# A nanobody interface on dTTP/UTP pyrophosphatase

## The starting design

The starting design was a 113-residue nanobody modelled against the dTTP/UTP pyrophosphatase of Nitrosomonas europaea. All structures and binding effects described here were inferred by computation, not observed in experiments.

Target sequence: MITPAGNCIYLASRSARRRDLLKQIGIRHNILLMREALSRPADVDETPLPEESPADYVYRITHTKSEAGWLRLKQRGLPLLPVLAADTTVVLDGRILGKPQDIGHAEEMLHALSGQEHQVYTAVGLTFQGQTRLRLSTTTVRFRDISPREIQAYIASGEPHDKAGAYAIQGKAAAFIINIDGSYSGVVGLPLFETSQLLEETGISVF

Starting nanobody: QVQLVESGGGLVQPGRSLRLSCAASGYTLSKDTMAWYRQAPGKQRELVASISSRGRTNYADSVKGRFTISRDNGKNTVYLQMNSLKPEDTAVYYCNVLLARYWGQGTQVTVSS

This is the structural model for those sequences.
């Protein structure tokens, strides 16, 4: 296997949080923007399949994103560096809670998560030289009771927008969290331990 | 086909009680958070009470101490006991399965002398 020079990869994600996490561990990267096809389906269909488990779901979406990114490198004539992709979902009692569709949906998610444990699944995938490798991070998160008034205030902050499960651990929702058991960076959106393992397999070291 | 059917609404005098029921068919409620919402004329729909699959409850400040949400998973039904009713409680009350986004058609509660 040919190792990539200069510890440089592509991140196939628009997530500022994933970008910041890569910076945190000193991994140089370029953002790989996926072409939007106005008259064609998006590059990745994120619809869950019937009876698909949350783990299988995040694995499939991450695998698809990582391979789509690799194809885009080849199509654009860009340097063939490793492509990193990730997908995060919140799971309550086996139900996938994606990104809220609207404010009312965010409210429903927060009411359902209140006072309970839920899981956060983040898969990370790396495609290089025609091979895709995946890792999964699973974290248990426990919320305190959150009153309806607190939920309304949190929604008004705008923080739930575009976040799986309608919350972000790095923001005000940290005040709802009693405990996590697992990976903090996985909950944020890019599990840095699993990411470092995948990068190491291509000869890219954090240290 | 999923149906939620509310019952128990009506016209009552202030200070009286009503018990609302919401029975589900085509869907098993036992693993979901259930909620009661209400909407008064000219106002936005608001959450009144919720109950998690494990029985944990939350209430709007305006109804705390007067309303009690409960569930009977064996009957696939959720209840709202409404005591000490006030004219301000006048609204259409809706049953909701959170996250699955199933709604009942609503039952009218009118509190008037």
């Amino acid at each position: 296997m040919i190792t990539p020079a200069g510890n440089c990869i592509y991140l196939a994600s628009r997530s500022a949080r994933r970008r910041d996490l890569l910076k945190q561990i000193g991994i140089r990267h370029n953002i790989l923007l996926m072409r939007e096809a106005l008259s064609r389906p998006a590059d990745v269909d994120e619809t869950p399949l019937p009876e698909e488990s949350p783990a299988d779901y995040v694995y499939r979406i991450t695998h698809t994103k990582s391979e789509a990114g690799w194809l885009r490198l080849k199509q654009r004539g860009l340097p063939l560096l490793p492509v990193l992709a990730a997908d995060t979902t919140v799971v309550l009692d086996g139900r996938i809670l994606g990104k809220p569709q609207d404010i009312g949906h965010a409210e429903e998610m927060l009411h359902a998560l209140s006072g309970q444990e839920h899981q956060v699944y983040t898969a990370v995938g790396l495609t290089f030289q025609g091979q895709t490798r995946l890792r999964l991070s699973t974290t248990t998160v426990r919320f305190r009771d959150i009153s309806p008034r607190e939920i309304q205030a949190y929604i008004a902050s705008g923080e739930p927008h575009d976040k799986a499960g309608a919350y972000a651990i790095q923001g005000k929702a940290a005040a709802f969290i009693i405990n996590i058991d697992g990976s903090y960076s996985g909950v944020v959106g890019l599990p840095l331990f699993e990411t470092s393992q995948l990068l190491e397999e291509t000869g890219i070291s954090v240290f | 086909q999923v149906q939620l059917v509310e019952s128990g609404g009506g016209l009552v005098q202030p200070g009286r009680s009503l018990r609302l029921s919401c029975a589900a068919s085509g869907y098993t409620l036992s693993k979901d958070t259930m909620a009661w919402y209400r909407q008064a004329p000219g106002k936005q729909r608001e959450l009144v009470a919720s109950i998690s699959s494990r029985g944990r409850t939350n209430y709007a400040d305006s109804v705390k101490g007067r309303f009690t949400i409960s569930r009977d998973n064996g009957k696939n039904t959720v209840y709202l006991q409404m005591n000490s009713l006030k004219p301000e409680d006048t609204a259409v009350y809706y049953c909701n399965v959170l996250l699955a986004r199933y709604w009942g058609q609503g039952t009218q509660v009118t509190v008037s002398s």

Residues are numbered sequentially along each chain, not by an antibody scheme. The nanobody's CDR3 lay along a target helix bearing His105, Glu108, His111 and Ala112. CDR1 reached Arg95 on a neighbouring target strand, while CDR2 met the target loops around Ser114 and Asp145. Framework Leu47 rested against target His111 and Pro148.

Each variant carried one or two swaps in the nanobody and was compared with the working design, the best found up to that point.

## CDR1 and the middle of CDR3

The first variant combined Tyr27Asn and Leu99Arg. Tyr27 had hydrogen-bonded to target Arg95, and Leu99 had lain against target Arg95, Leu97, Met109 and Ala112, with its backbone bonded to Glu108. The pair was predicted to weaken binding greatly and was discarded. No reliable complex emerged. An arginine may have been ill suited to a largely nonpolar patch beside another positive charge, but the loss of Tyr27 could also have mattered.

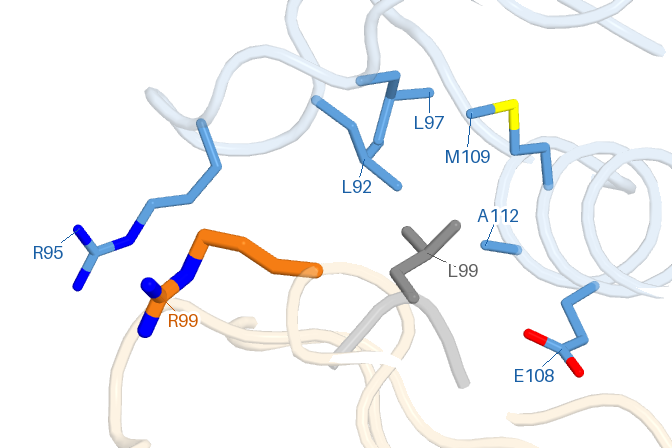
Leu99Arg near target Arg95, Leu97, Met109 and Ala112, with the old side chain in gray, the new one in orange and target residues in blue. Throughout, dashed lines are the polar contacts of just the one model drawn; the text counts only contacts that most of the models share.

Thr33Lys lengthened a CDR1 side chain that had rested on target Ala112. It was predicted to strengthen binding and entered the working design. The lysine lay across target His111 and Ala112 and hydrogen-bonded to the backbone of His111 and Ser114. A slender chain ending in an amine can reach exposed backbone carbonyls, which may have contributed to the gain.

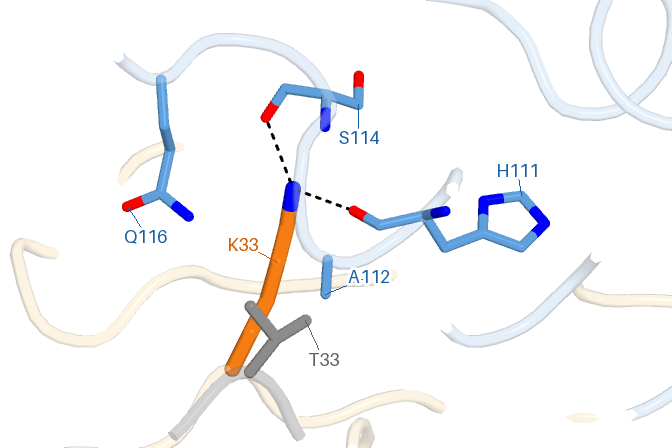
Thr33Lys with target His111, Ala112, Ser114 and Gln116.

Lys31Arg altered a CDR1 residue that only grazed target Arg95. Predicted binding was essentially unchanged, and the swap was not adopted. The arginine brushed target Asp93 instead, suggesting that neither side chain contributed much from this peripheral position.

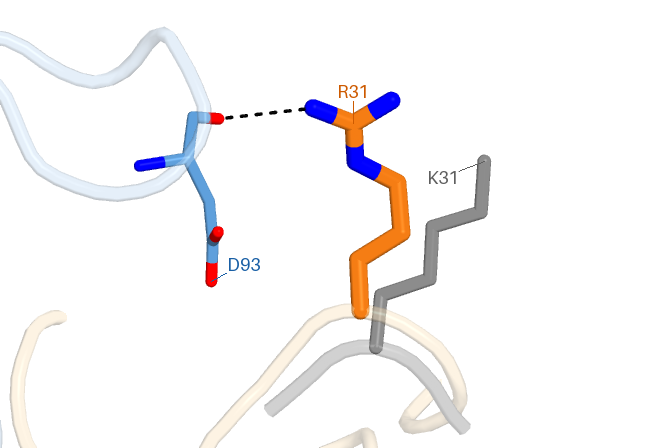
Lys31Arg with target Asp93.

Ala100Met enlarged a CDR3 residue that had no lasting contact with the target. This too left predicted binding about level, so the working design kept alanine. The methionine settled against target Arg95. Nanobody Tyr27 and Tyr37 gained hydrogen bonds to target Arg95 and Glu107, and Leu99 reached target Leu92. Additional contacts were evidently not enough to improve the design.

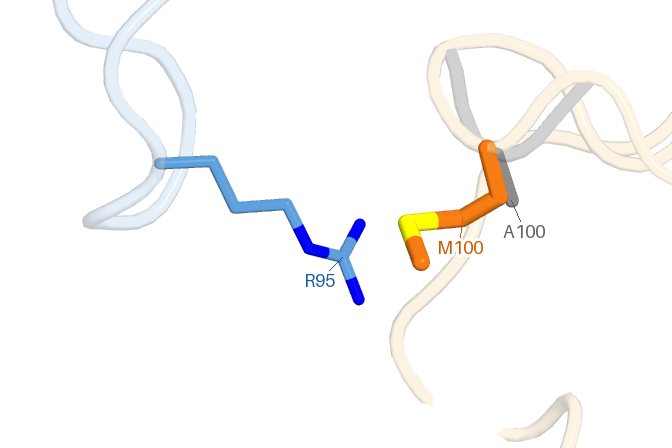
Ala100Met with target Arg95.

## Contacts along the target helix

Lys33Tyr put an aromatic ring in place of the lysine bonded to the backbone of target His111 and Ser114. The model predicted weaker binding, and the lysine stayed. Tyrosine touched target Leu92, Ala112 and Gln116 and hydrogen-bonded to Asp93 and Gln116. Nanobody Leu99 regained its backbone bond to target Glu108, but Asn58 lost its bond to the backbone of target Ile146. The rigid ring may have displaced the neighbouring CDR2.

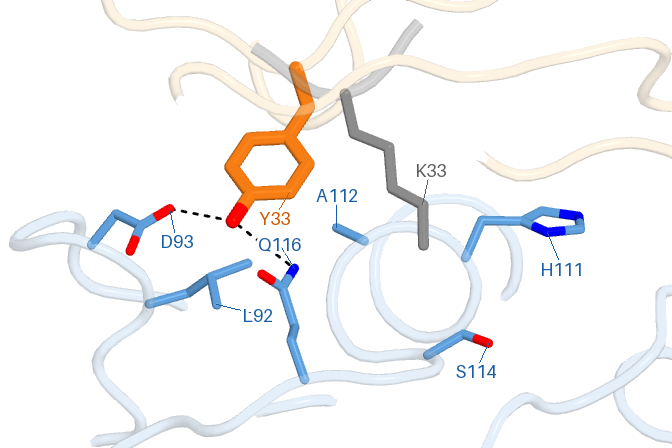
Lys33Tyr with target Leu92, Asp93, His111, Ala112, Ser114 and Gln116.

Arg101Leu removed a CDR3 side chain that had formed salt bridges with target Asp102 and Glu108, hydrogen-bonded to target Gln101 and leaned on His105. Binding was predicted to weaken sharply, and the variant was dropped. It yielded no dependable binding geometry. Leucine offers neither charge nor side-chain hydrogen bonds, so it probably left this acidic patch without a partner.

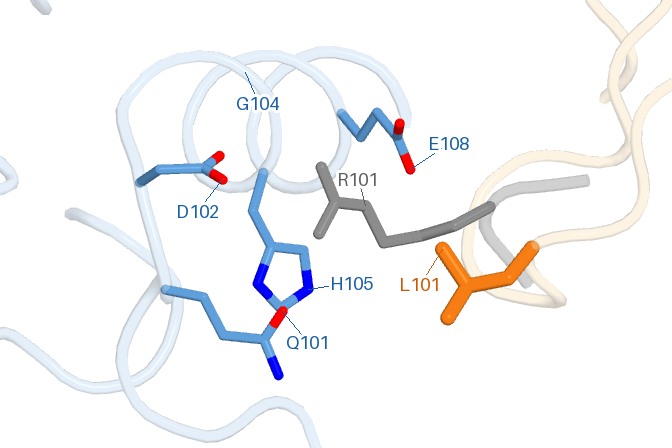
Arg101Leu with target Gln101, Asp102, His105 and Glu108.

Lys33Ala cut back the lysine that spanned target His111, Ala112 and Ser114. The swap had little effect on predicted binding and was not carried forward. Alanine touched only target Ala112. Elsewhere, nanobody Ser53 bonded to target Asp93 and Leu99 met Arg95, while Arg101 lost its packing against Glu108. The lysine's hydrogen bonds therefore appeared dispensable, or replaceable. Its advantage over threonine may partly have reflected removal of a branched side chain, although the contacts did not settle this.

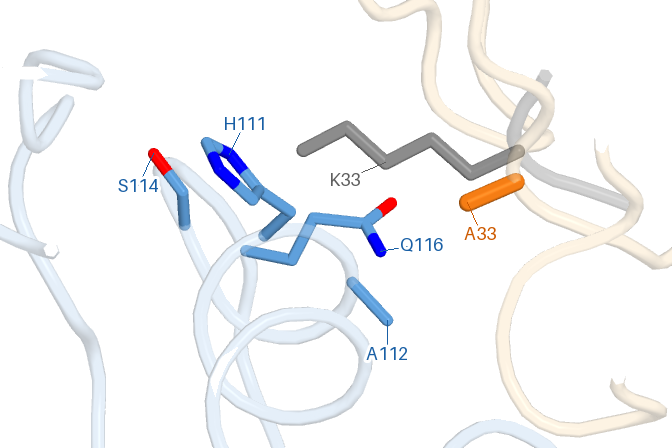
Lys33Ala with target His111, Ala112, Ser114 and Gln116.

The next variant paired Tyr59Phe with Leu98Glu. Tyr59 in CDR2 had scarcely reached target Pro148, whereas Leu98 in CDR3 had nestled against target Glu108, His111 and Ala112. A large loss of binding was predicted, and both swaps were rejected. The nanobody could not be placed with confidence. Exchanging a nonpolar contact for a negative charge beside Glu108 seemed the likelier cause, though the swaps were not tested separately.

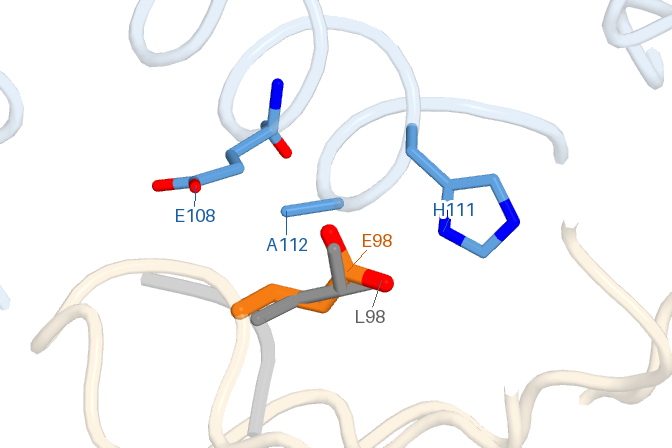
Leu98Glu with target Glu108, His111 and Ala112.

## The strand around target Arg95

Lys31Arg was then combined with Leu99Ala. In the working design, Lys31 skimmed target Arg95, and Leu99 contacted target Leu97, Met109 and Ala112. Together the swaps were predicted to strengthen binding, and both were kept. Arg31 again only brushed target Asp93, while Ala99 sat against target Arg95. Nanobody Tyr27 and Tyr37 gained hydrogen bonds to target Arg95 and Glu107, and Trp103 met Glu108. In exchange, nanobody Lys33 lost its packing on His111, Asn58 its bond to Ile146, and Arg101 its bridge to Asp102.

Because Lys31Arg alone had been neutral, Leu99Ala was the probable source of the gain. A smaller side chain may have let the loops settle more comfortably.

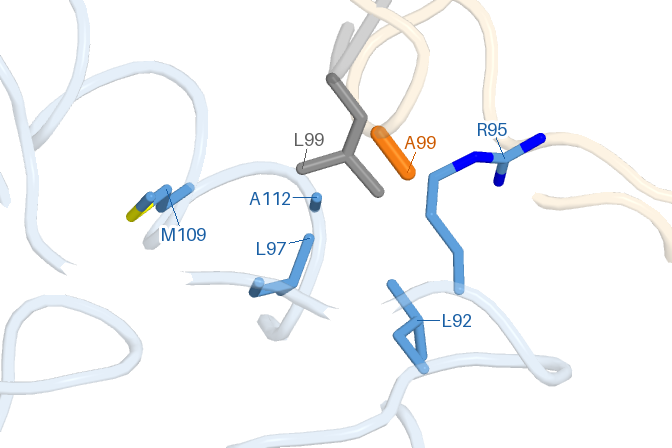
Leu99Ala with target Leu92, Arg95, Leu97, Met109 and Ala112.

Ala99Trp introduced a large ring system where alanine had touched target Arg95. It was predicted to weaken binding, so alanine remained. Tryptophan covered target Arg95 and Leu97, and nanobody Arg101 recovered its bridge to Asp102. However, nanobody Tyr27 lost its bond to Arg95, and Arg31 came close to that like-charged target residue. Bulk at position 99 apparently disturbed the fit of CDR1.

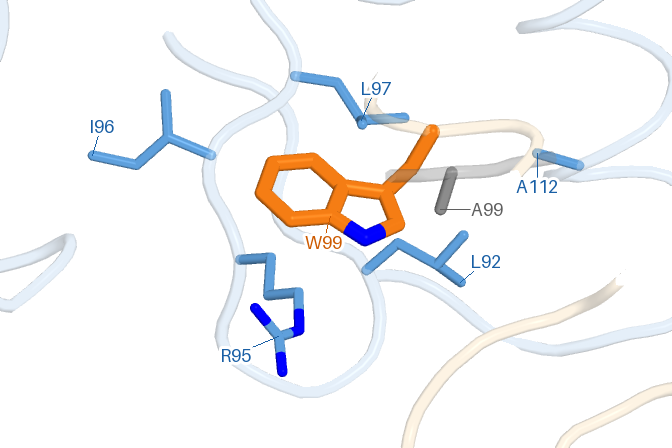
Ala99Trp with target Leu92, Arg95, Ile96, Leu97 and Ala112.

## CDR3 and the surroundings of target Glu108

Leu29Ile and Asn96Leu were introduced together. Leu29 in CDR1 had no persistent target contact, and Asn96 at the base of CDR3 only just reached target Glu108. Stronger binding was predicted, and this variant became the working design. Ile29 stayed clear of the target, while Leu96 pressed against Glu108. Nanobody Leu47 gained contact with target Pro148, and Tyr37 lost its hydrogen bond to Glu107. Leucine may have suited the nonpolar stem of the glutamate, but an internal effect of Ile29 could not be excluded.

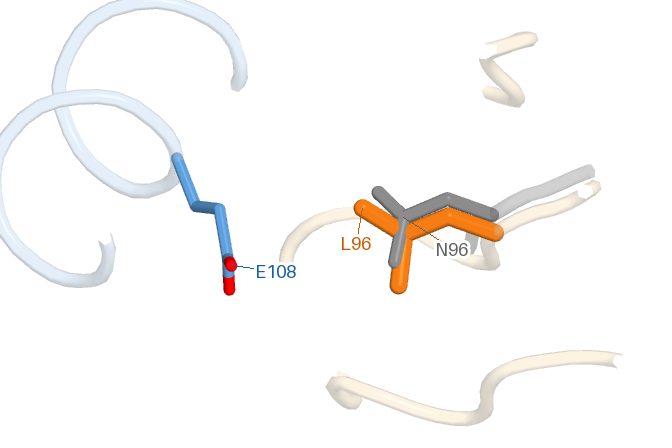
Asn96Leu with target Glu108.

Arg101Gln substituted a neutral polar residue for the arginine that engaged target Gln101, His105 and Glu108. Predicted binding weakened greatly, and the arginine was retained. The glutamine still touched and hydrogen-bonded to Glu108, but it reached neither of the other target residues. Nanobody Tyr37 and Ala100 gained contacts with Glu108 and Arg95, respectively, while Leu96 left Glu108 and Asp61 lost a salt bridge to target Arg149. Polarity alone apparently could not replace arginine's charge and reach.

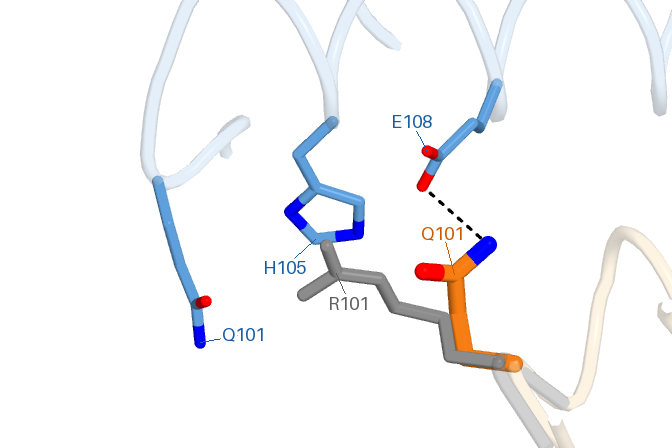
Arg101Gln with target Gln101, His105 and Glu108.

Ser52Thr was paired with Ala100Met. Ser52 in CDR2 had lacked a stable target contact, and Ala100 had lightly touched target Arg95. No appreciable change in binding was predicted, and neither swap was adopted. Thr52 met target Gln116 and Met100 lay on Arg95, with nanobody Tyr27, Thr28 and Ala99 adding contacts along the same strand. These gains may have been offset by the separation of nanobody Leu47 and Asp61 from target Pro148 and Arg149.

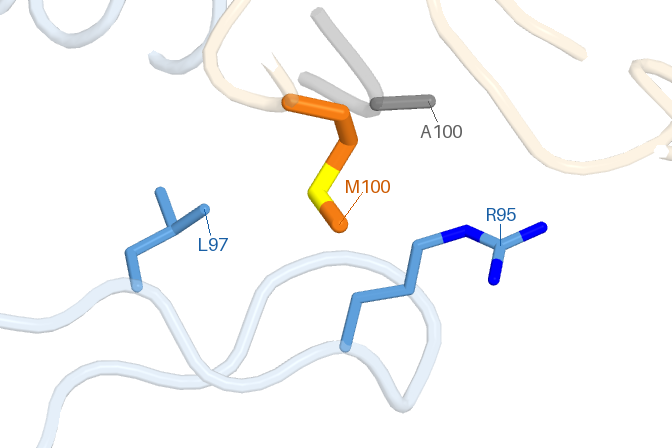
Ala100Met with target Arg95 and Leu97.

Another variant joined Ala100Ser to Arg101Ile. The alanine had been marginal to target Arg95, while the arginine had contacted target Gln101 and His105 and bridged to Glu108. The combination was predicted to weaken binding severely and was set aside. No trustworthy complex was obtained. The earlier single swaps at position 101 made loss of the arginine a sufficient explanation, leaving the serine's effect unknown.

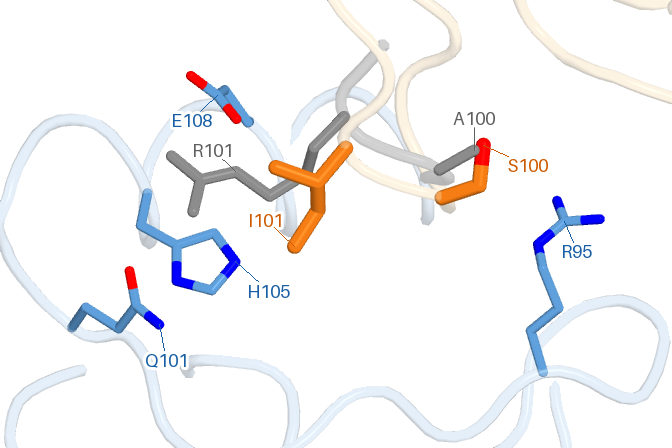
Arg101Ile and Ala100Ser with target Arg95, Gln101, His105 and Glu108.

Leu96Lys and Leu98Asn made two nonpolar CDR3 residues polar. Both leucines had rested on target Glu108, and Leu98 also on His111 and Ala112. Much weaker binding was predicted, and the working design stood. The model found no convincing placement, even though lysine could in principle pair with glutamate. Nonpolar contact with this helix probably mattered more than added charge, but the effect could not be assigned to either swap.

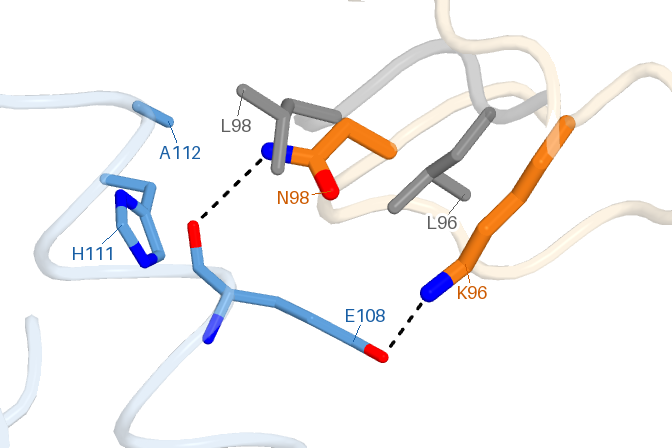
Leu98Asn and Leu96Lys with target Glu108, His111 and Ala112.

## The complete interface

The best design overall carried Leu29Ile, Lys31Arg, Thr33Lys, Asn96Leu and Leu99Ala. It was predicted to bind far more strongly than the starting nanobody, and its interface was modelled with confidence.

Final nanobody: QVQLVESGGGLVQPGRSLRLSCAASGYTISRDKMAWYRQAPGKQRELVASISSRGRTNYADSVKGRFTISRDNGKNTVYLQMNSLKPEDTAVYYCLVLAARYWGQGTQVTVSS

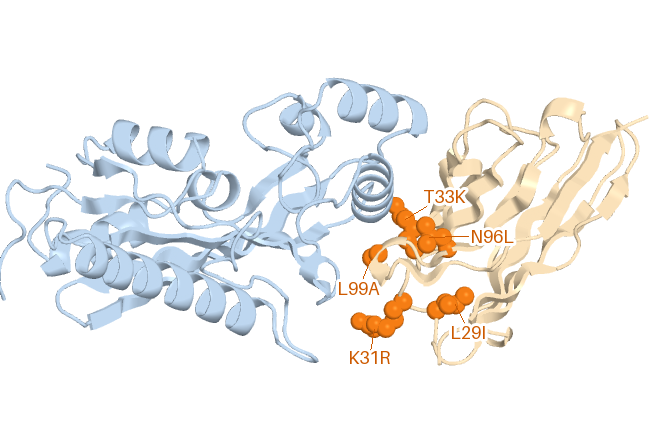
The whole final complex, with the target in pale blue, the nanobody in pale orange and side chains that differ from the start as orange spheres.

The predictions favored a binder centred on the target helix from His105 to Ala112. The clearest preference was for arginine at nanobody position 101, bridging to target Glu108 and reaching Gln101 and His105. Leucines at positions 96 and 98 were favored against the same helix, although that evidence came from paired swaps. Position 99 did best with a small alanine, and position 33 accepted either lysine or alanine.

Around this core, nanobody Tyr27 bonded to target Arg95, Tyr37 rested on Glu107, and Leu47 on His111 and Pro148. Nanobody Arg56 and Asp61 formed salt bridges with target Asp145 and Arg149, and Asn58 bonded to the backbone of Ile146. None of these was tested alone. The swaps tried at nanobody positions 31, 52 and 100 offered little.

The predictions argued against uncharged replacements for Arg101, large aromatic residues at positions 33 and 99 and, less certainly, arginine at 99 or polar residues at 96 and 98. Overall, they favored side chains of suitable size and charge over those that simply touched more of the target.